# Reshaping an antibody against a Williamsia DUF3263 protein

The target was a DUF3263 domain-containing protein from Williamsia, and this sequence may represent just one domain of it.

Target sequence: MATSDTSAPVVSAAAVLAFGRRWSAYGGGPAEDIMVEFGWTSDRFFTELLQLLSTHPPGDLPAPVVASMIEVCRRRIWMGQ

The site was mostly helical, bringing together the target's Trp23 to Asp33, Asp43, and Ser68 to Gln81. It mixed charged side chains with the hydrophobic surfaces of Tyr26, Trp78 and Met79.

The binder was an antibody Fv, with residues numbered sequentially along each chain.

Starting design: VH: QVQLVQSGAEVKKPGSSVKVSCKASGGTYSSYVISWVRQAPGQGLEWMGWINIKKGKKNYAQKFQGRVIITADESSNTAYMELNSLKSEDTAVYYCAKIENLQDPRVRGFYVEVIGIWGQGTMVTVSS VL: DIVLTQTPLSLPVSLGDQASISCRSSQSLSDGNPFNYLHWYLQKPGQSPKLLIYKTSNRFSGVPDRFSGSGSGTDFTLKISRVEAEDLGVYFCSQADSKVRYTFGAGTKLELK

Backbone model:
């Protein structure tokens, strides 16, 4: 499962955050759209988003919005949807 | 079609434990989130907890924290609910139910998690 | 914990009547929480509960269109436009919070006069 290939497709943190922000009010977004946009499983996407929000939350998001997005990530990871 | 089949009725003495099983089968998905809900005779529904069979993540209702143990066996797609230190007040039908992921028909991609398909129920009677 | 209060607890009807059941939550639902929605179940005598309505107003598969749900905030209503014999039983409202913790109303028994 580990990747060491630096030529692999690059997914920007900004794209991950934008998707998460766009879908947060709707439970985080459909796995189908995540696969189309990122090439990731739902589990991987929400794990990556959770890590970004936990370590480098964007300065333009209010703290309650960040907290809500984190809650969505945790729920999606827990439920496996 | 998803089906949930529970183990048979049990009669227990106060102070003992009971373990009810719930086998999930059918459907097109391999991952199941199973909730446990009980109903005392003539009473309403009480949520006890849930487990994601594949991931093992679980959550308990505060009322049952410390007395209930919910487990799963992924290989058999079976969830278990064990209730310890039984009292007569624990006499109830114990249901398992699958948490469904249902789309809001008005908003593409908006899925709502809700208890959907229920097992047949397992009567647990606690009497001396 | 969010408490759901159903009224009435017993609703005697004649077949063909319109029926209306209320569920009131102790806290506003869906205020900035994308998971905290109100659902309805019917438990017919001797049967397991069955999902009727999810997210306030969406009928589950196979549920007749004589069932409708409405409401927002703390006040929610289930209506049956013309009660049929198969509609008799106990109706429960339910919600799940952001951590997927469920609560149920005490139930409303729909029964013949």
């Amino acid at each position: 499962m580990a990747t060491s290939d630096t030529s692999a497709p690059v997914v920007s943190a900004a794209a991950v955050l934008a998707f998460g922000r766009r879908w947060s009010a709707y439970g985080g977004g459909p796995a189908e759209d995540i696969m189309v946009e990122f090439g990731w499983t739902s589990d991987r996407f929400f794990t990556e988003l959770l890590q970004l929000l936990s370590t480098h939350p964007p300065g333009d998001l209010p703290a309650p919005v960040v907290a809500s997005m984190i809650e969505v990530c945790r729920r999606r990871i827990w439920m496996g949807q | 079609q998803v089906q949930l089949v529970q183990s048979g009725a049990e009669v227990k003495k106060p102070g003992s434990s009971v373990k009810v099983s719930c086998k999930a089968s059918g459907g097109t998905y391999s991952s199941y989130v199973i909730s446990w809900v009980r109903q005392a005779p003539g009473q309403g529904l009480e949520w006890m907890g849930w487990i994601n069979i594949k991931k093992g993540k679980k959550n308990y209702a505060q009322k049952f924290q410390g007395r209930v143990i919910i487990t799963a066996d992924e290989s058999s797609n079976t969830a278990y609910m064990e209730l310890n230190s039984l009292k007569s007040e624990d006499t109830a039908v114990y249901y398992c139910a699958k948490i469904e992921n249902l789309q809001d028909p008005r908003v593409r991609g908006f899925y709502v998690e809700v208890i959907g398909i229920w097992g047949q129920g397992t009567m647990v009677t606690v009497s001396s | 914990d969010i408490v759901l209060t159903q009224t009435p607890l017993s609703l005697p009807v004649s077949l063909g009547d319109q029926a209306s059941i209320s569920c009131r939550s102790s806290q506003s639902l869906s205020d900035g929480n994308p998971f905290n929605y109100l659902h309805w179940y019917l438990q017919k005598p001797g049967q397991s509960p069955k999902l009727l309505i999810y997210k306030t107003s969406n009928r589950f598969s196979g549920v007749p269109d004589r069932f409708s749900g409405s409401g927002s905030g703390t006040d929610f209503t289930l209506k049956i436009s013309r009660v049929e014999a198969e509609d008799l039983g106990v109706y429960f409202c339910s919600q799940a919070d952001s951590k997927v913790r469920y609560t149920f109303g005490a139930g409303t028994k729909l029964e013949l006069k």

Nothing was tested at the bench, so every structure and every change in binding is a model's prediction. Each round altered the working design, the best so far, and was compared with it.

## Round 1: tryptophan in place of light-chain Asp97

Asp97, in CDR-L3, hydrogen-bonded through its backbone to the target's Arg75. With tryptophan there, computed binding went down sharply, and the model could not place the antibody reliably. Even a backbone contact may depend on a side chain that suits the loop's shape.

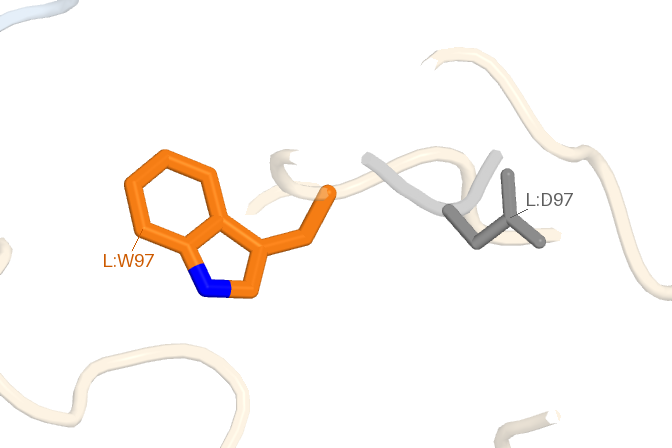
Tryptophan in place of light-chain Asp97, with no target residue near enough to draw; close-ups show old side chains in gray, new ones in orange and the target in blue. These views use one predicted model apiece and draw its polar contacts as dashes; the description keeps to bonds found in a majority of the models.

## Round 2: leucine in place of light-chain Val100

Val100, also in CDR-L3, rested against the target's Arg75 and Met79. Computed binding went up, and leucine entered the working design.

It kept both contacts, and its longer reach probably filled the space better. Light-chain Lys99 gained a salt bridge to the target's Glu71, while heavy-chain Trp50 lost touch with the target's Met79.

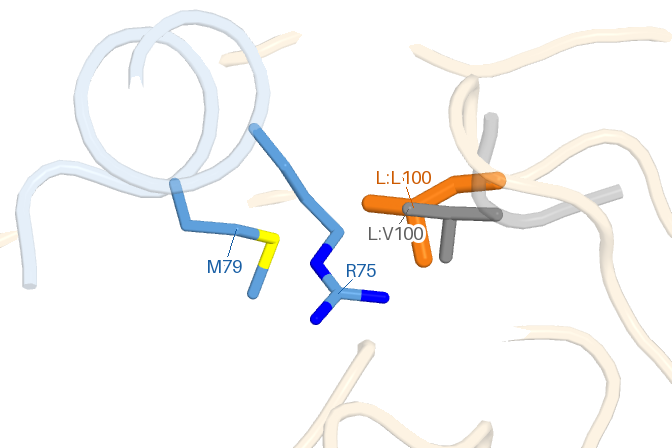
Leucine in place of light-chain Val100, with the target's Arg75 and Met79.

## Round 3: alanine in place of heavy-chain Ser30, leucine in place of heavy-chain Phe110

Ser30 had no lasting contact, whereas Phe110, in CDR-H3, lay against the target's Tyr26. The pair brought computed binding down.

Ala30 stayed clear and Leu110 still met that tyrosine, but the light-chain Lys99 salt bridge disappeared. That loss may have mattered, though neither substitution could be singled out.

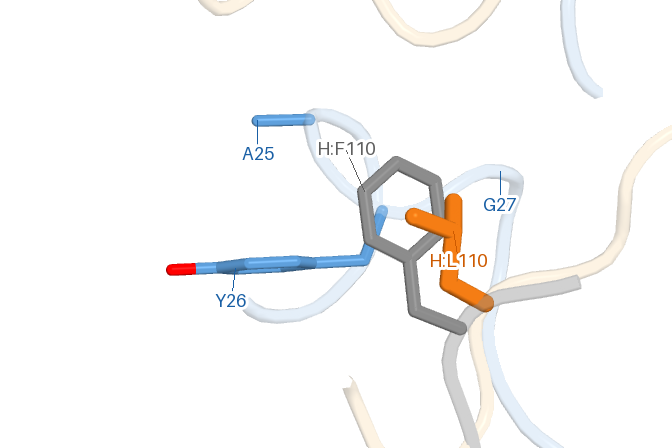
Leucine in place of heavy-chain Phe110, with the target's Ala25, Tyr26 and Gly27.

## Round 4: valine in place of light-chain Pro34, isoleucine in place of light-chain Leu100

Pro34, in CDR-L1, touched the target's Ala25, Gly27 and Val72, and its backbone bonded to Arg75. Leu100 met the target's Arg75 and Met79. Computed binding fell.

Ile100 kept its partners and heavy-chain Trp50 regained the target's Met79, but Val34 made no lasting contact. Light-chain Phe35, Ser98 and Lys99 all let go of the target's Glu71, suggesting that the light-chain loops had shifted.

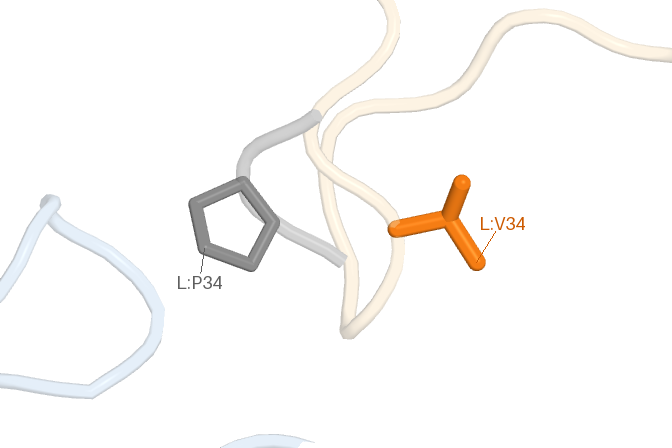
Valine in place of light-chain Pro34, with the old binder laid onto the new pose and no target residue near enough to draw.

## Round 5: asparagine in place of heavy-chain Ser31, serine in place of heavy-chain Asn52, glutamine in place of light-chain Phe35

Ser31 had no regular partner, Asn52 hydrogen-bonded to the backbone of the target's Trp78, and Phe35 covered the target's Glu71, Val72 and Arg75. The result was a steep drop in computed binding.

Asn31 and Ser52 both bonded to that backbone, but Gln35 retained only the arginine. Heavy-chain Lys55 and light-chain Ser98 lost hydrogen bonds, and light-chain Lys99 left the target's Trp78. The added polar contact apparently could not offset these losses.

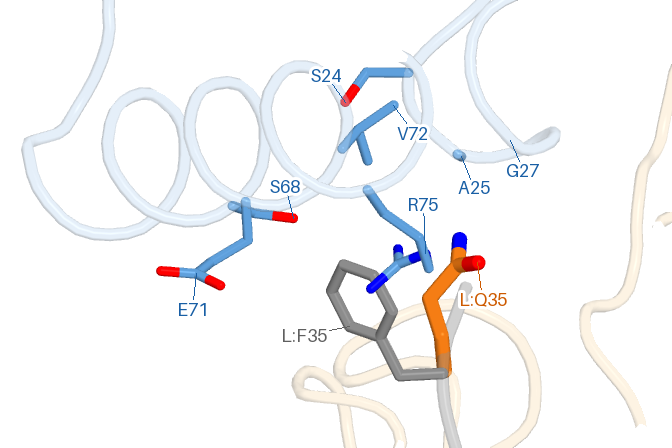
Glutamine in place of light-chain Phe35, with target residues including Glu71, Val72 and Arg75.

## Round 6: glycine in place of heavy-chain Asn101, tryptophan in place of heavy-chain Tyr111, leucine in place of light-chain Phe35

Asn101 touched the target's Gln81, Tyr111 had no stable contact, and Phe35 lay over the target's Glu71, Val72 and Arg75. Computed binding went down.

Trp111 reached the target's Gly27, Arg76 and Gln81 and bonded backbone to backbone with Tyr26. Leu35 added a backbone bond to the target's Arg75. However, Gly101 lost contact, and both Leu35 and light-chain Lys99 were out of touch with the target's Glu71, which may have outweighed the gains.

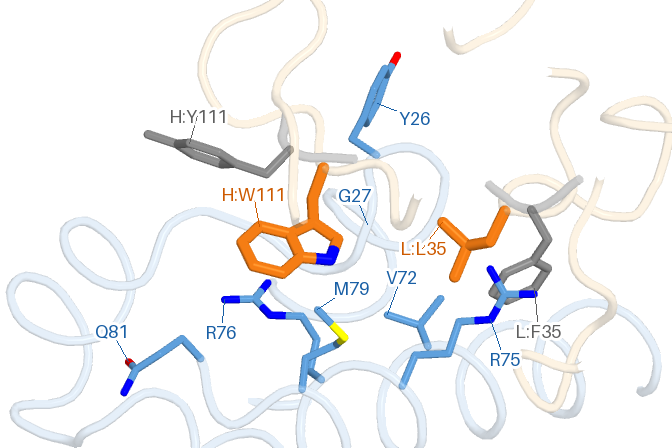
Leucine in place of light-chain Phe35 and tryptophan in place of heavy-chain Tyr111, with target residues including Tyr26, Val72, Arg75 and Arg76.

## Round 7: arginine in place of heavy-chain Lys57, isoleucine in place of heavy-chain Val107

Lys57, in CDR-H2, leaned on the target's Trp78, and Val107, in CDR-H3, on its Tyr26. Computed binding held about level, and the pair was not adopted. Both replacements kept the same partners, as might be expected from such similar chemistry.

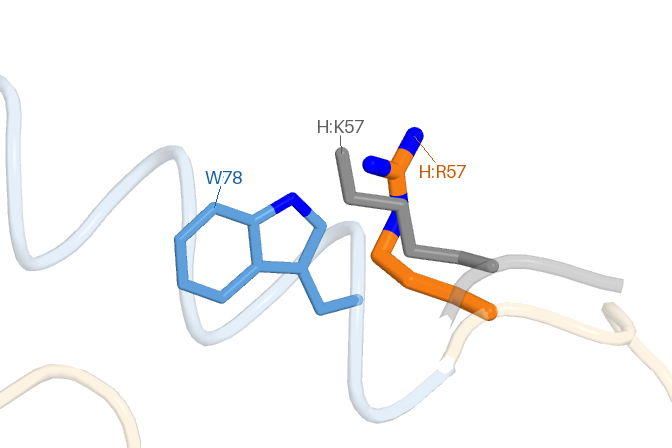
Arginine in place of heavy-chain Lys57, with the target's Trp78.

## Round 8: glutamate in place of heavy-chain Tyr111

This CDR-H3 tyrosine had no consistent hold on the target. Computed binding hardly moved, so the tyrosine stayed. Glutamate found no partner either, which probably explained the indifference.

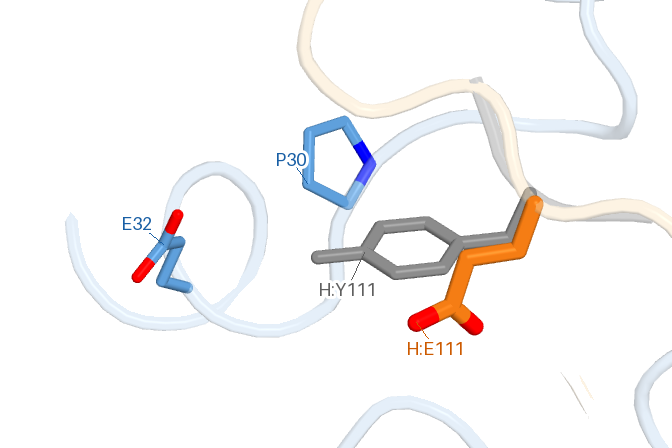
Glutamate in place of heavy-chain Tyr111, with the target's Pro30 and Glu32.

## Round 9: phenylalanine in place of heavy-chain Lys55, glutamate in place of light-chain Pro34

Lys55 formed a salt bridge with the target's Asp43, bonded to the Ile77 backbone and touched Gly80. Pro34 met the target's Ala25, Gly27, Val72 and Arg75. Computed binding plunged, and no dependable pose emerged.

Phenylalanine could supply neither of lysine's polar bonds, and glutamate brought charge to a largely nonpolar patch. Either could have been responsible.

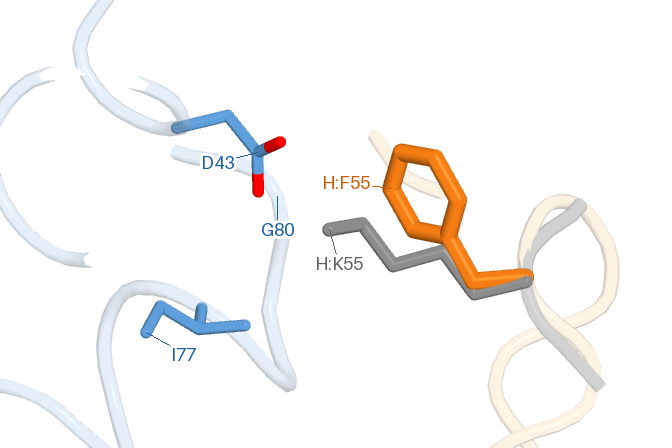
Phenylalanine in place of heavy-chain Lys55, with the variant laid onto the earlier pose beside the target's Asp43, Ile77 and Gly80.

## Round 10: leucine in place of heavy-chain Asn52, glutamate in place of light-chain Ser98

Asn52 hydrogen-bonded to the backbone of the target's Trp78, and Ser98 to the target's Glu71. Together the substitutions sent computed binding far down, leaving the pose uncertain.

Leucine's side chain could not hydrogen-bond, and glutamate would have faced another acid. Both were plausible causes.

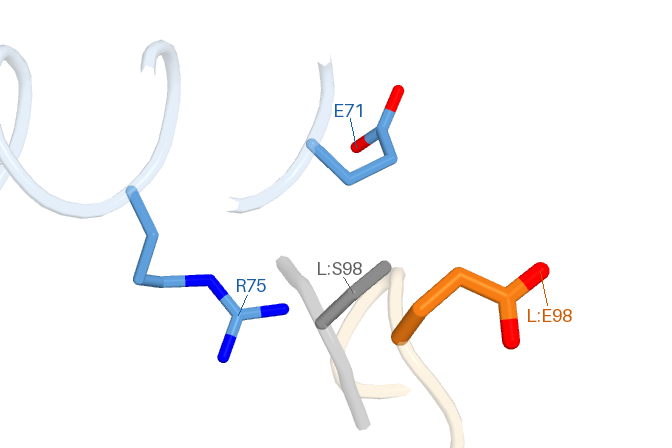
Glutamate in place of light-chain Ser98, with the target's Glu71 and Arg75.

## Round 11: isoleucine in place of heavy-chain Lys57, arginine in place of heavy-chain Asn101, glutamate in place of heavy-chain Tyr111

Lys57 touched the target's Trp78 and Asn101 its Gln81, while Tyr111 lacked a regular partner. Computed binding rose, and all three joined the working design.

Ile57 offered the tryptophan a nonpolar surface. Arg101 lay against the target's Gln81 and Arg76, despite sharing the latter's charge. Glu111 bonded backbone to backbone with the target's Tyr26, and light-chain Ser98 settled against the target's Glu71. Since Glu111 alone had changed little, the gain probably needed at least one of its companions.

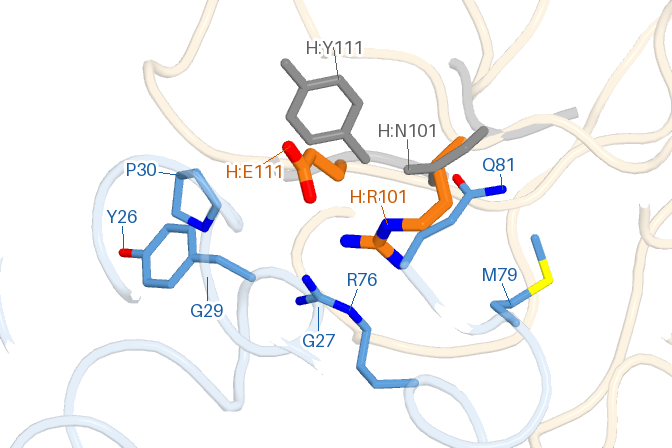
Arginine in place of heavy-chain Asn101 and glutamate in place of heavy-chain Tyr111, with target residues including Tyr26, Arg76 and Gln81.

## Round 12: glycine in place of heavy-chain Arg108, proline in place of heavy-chain Phe110, glycine in place of light-chain Lys99

Arg108 formed a salt bridge with the target's Asp33, Phe110 met its Tyr26, and Lys99 lay along its Trp78. Computed binding went down heavily.

The salt bridge vanished, and the glycines only grazed the target. Pro110 still touched the target's Tyr26, but heavy-chain Val107 and Glu111 lost it, so CDR-H3 may also have changed shape.

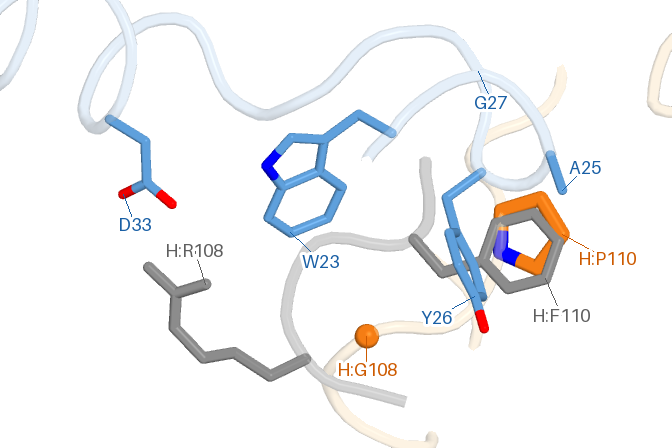
Proline in place of heavy-chain Phe110 and glycine in place of heavy-chain Arg108, with target residues including Tyr26 and Asp33.

## Round 13: leucine in place of light-chain Pro34

In this working design, Pro34 rested on the target's Ala25. Computed binding was essentially unchanged, and proline remained.

Leucine preserved that contact, although light-chain Ser98 no longer pressed against the target's Glu71. Proline's ring therefore seemed dispensable here.

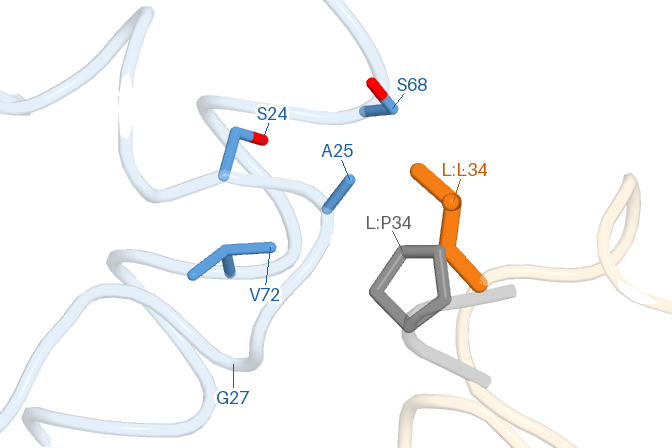
Leucine in place of light-chain Pro34, with target residues including Ala25, Gly27 and Val72.

## Round 14: tyrosine in place of heavy-chain Arg101, lysine in place of light-chain Tyr37

Arg101 lay against the target's Arg76 and Gln81, while Tyr37 only brushed its Ala25. Computed binding dropped a long way, with no trustworthy pose.

A rigid ring might have fitted poorly at 101, or lysine might have unsettled CDR-L1. The contacts did not settle the question.

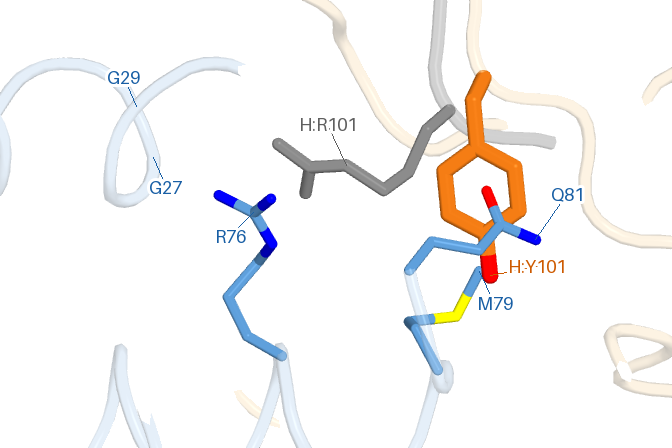
Tyrosine in place of heavy-chain Arg101, with the variant laid onto the earlier pose near target residues including Arg76, Met79 and Gln81.

## Round 15: leucine in place of heavy-chain Ile99, tryptophan in place of light-chain Tyr37

Ile99, in CDR-H3, touched the target's Met79, and Tyr37 skimmed its Ala25. Computed binding stayed about where it was, as did the working design.

Leu99 kept the methionine contact, Trp37 made no lasting one, and heavy-chain Arg101 gained a bond to the backbone of the target's Gly27. Both swaps preserved side-chain character, perhaps explaining the tolerance.

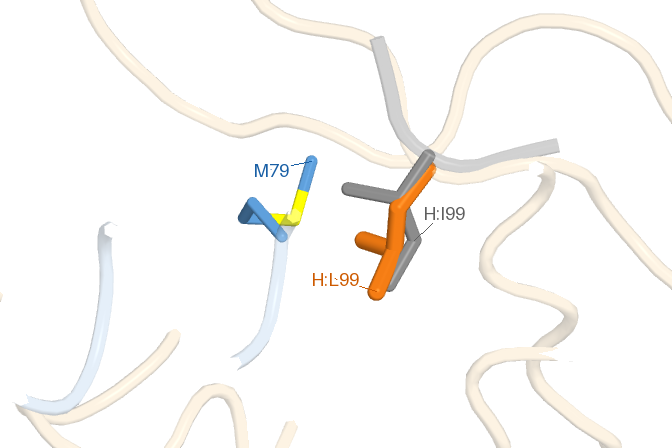
Leucine in place of heavy-chain Ile99, with the target's Met79.

## Round 16: glutamine in place of heavy-chain Val33, aspartate in place of light-chain Ser98

Val33, in CDR-H1, met the target's Met79, and Ser98 touched and hydrogen-bonded to its Glu71. A large fall in computed binding followed.

Gln33 still reached the methionine, but with a polar side chain. Asp98 exchanged the hydrogen bond for a close approach between negative charges. Repulsion would also fit round 10, though neither acid was tried alone.

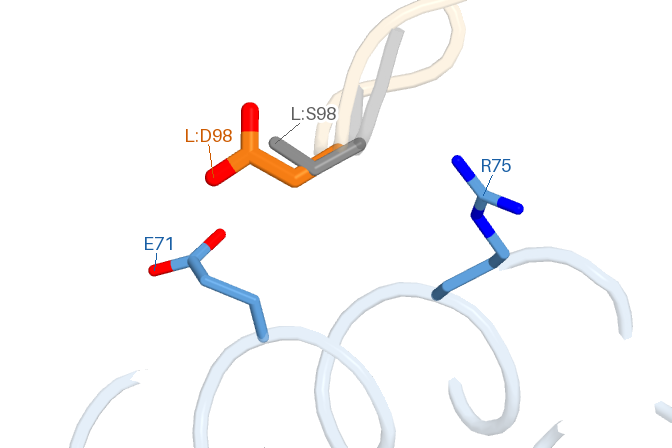
Aspartate in place of light-chain Ser98, with the target's Glu71 and Arg75.

## Round 17: leucine in place of heavy-chain Ile99, methionine in place of heavy-chain Phe110

Ile99 sat against the target's Met79 and Phe110 against its Tyr26. Computed binding went up, and both substitutions were kept.

Each retained its partner. Meanwhile, light-chain Asn33 gained a hydrogen bond to the target's Ser68, and light-chain Pro34 regained the target's Gly27 and Val72. Flexible methionine may have let the loops settle more closely, but it was never tried without Leu99.

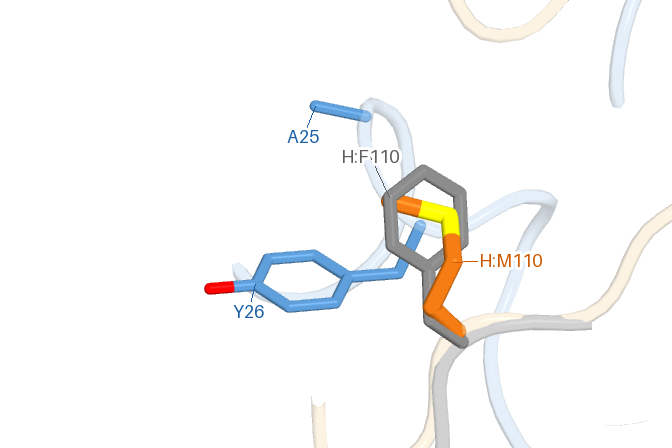
Methionine in place of heavy-chain Phe110, with the target's Ala25 and Tyr26.

## The final design

Round 17 gave the best design overall, with a confidently modelled interface and computed binding far above the start. It carried light-chain Leu100 and heavy-chain Ile57, Leu99, Arg101, Met110 and Glu111.

Final design: VH: QVQLVQSGAEVKKPGSSVKVSCKASGGTYSSYVISWVRQAPGQGLEWMGWINIKKGIKNYAQKFQGRVIITADESSNTAYMELNSLKSEDTAVYYCAKLERLQDPRVRGMEVEVIGIWGQGTMVTVSS VL: DIVLTQTPLSLPVSLGDQASISCRSSQSLSDGNPFNYLHWYLQKPGQSPKLLIYKTSNRFSGVPDRFSGSGSGTDFTLKISRVEAEDLGVYFCSQADSKLRYTFGAGTKLELK

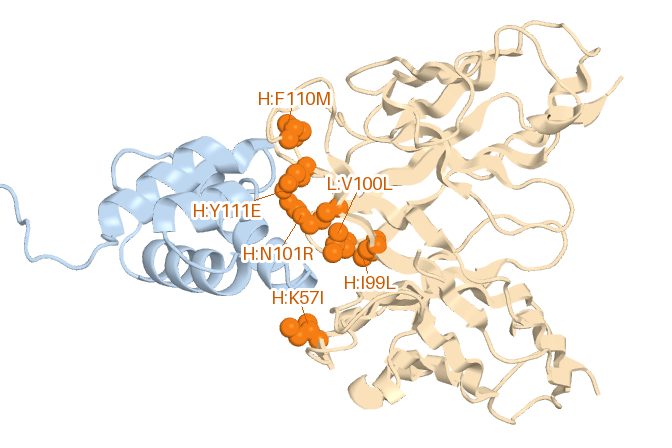
The whole final complex, with the target in pale blue, the binder in pale orange and side chains that differ from the start as orange spheres.

## What this target wants from a binder

The predictions favored nonpolar side chains around the target's Trp78 and Met79: heavy-chain Val33, Trp50, Ile57 and Leu99, plus light-chain Leu100, the only gain traced to a single substitution. Against the target's Tyr26, they favored heavy-chain Val107 and Met110, with a backbone bond from Glu111. Light-chain Phe35 covered the target's Val72 and Arg75, and neighboring position 34 accepted proline or leucine.

Around these surfaces, the favored design paired opposite charges. Heavy-chain Lys55, Arg108 and Glu113 met the target's Asp43, Asp33 and Arg75, respectively, and light-chain Lys99 met its Glu71. Small polar residues supplied hydrogen bonds, from heavy-chain Asn52 to the target's Trp78 backbone and from light-chain Ser98 to its Glu71. Heavy-chain Arg101 beside the target's Arg76 showed that like charges could sometimes be accommodated.

The clearest thing to avoid was tryptophan at light-chain 97. With less certainty, because these changes came in combination, the predictions also argued against acids at light-chain 98, polar replacements for light-chain Phe35 or heavy-chain Val33, and removing the charge of heavy-chain Lys55 or Arg108.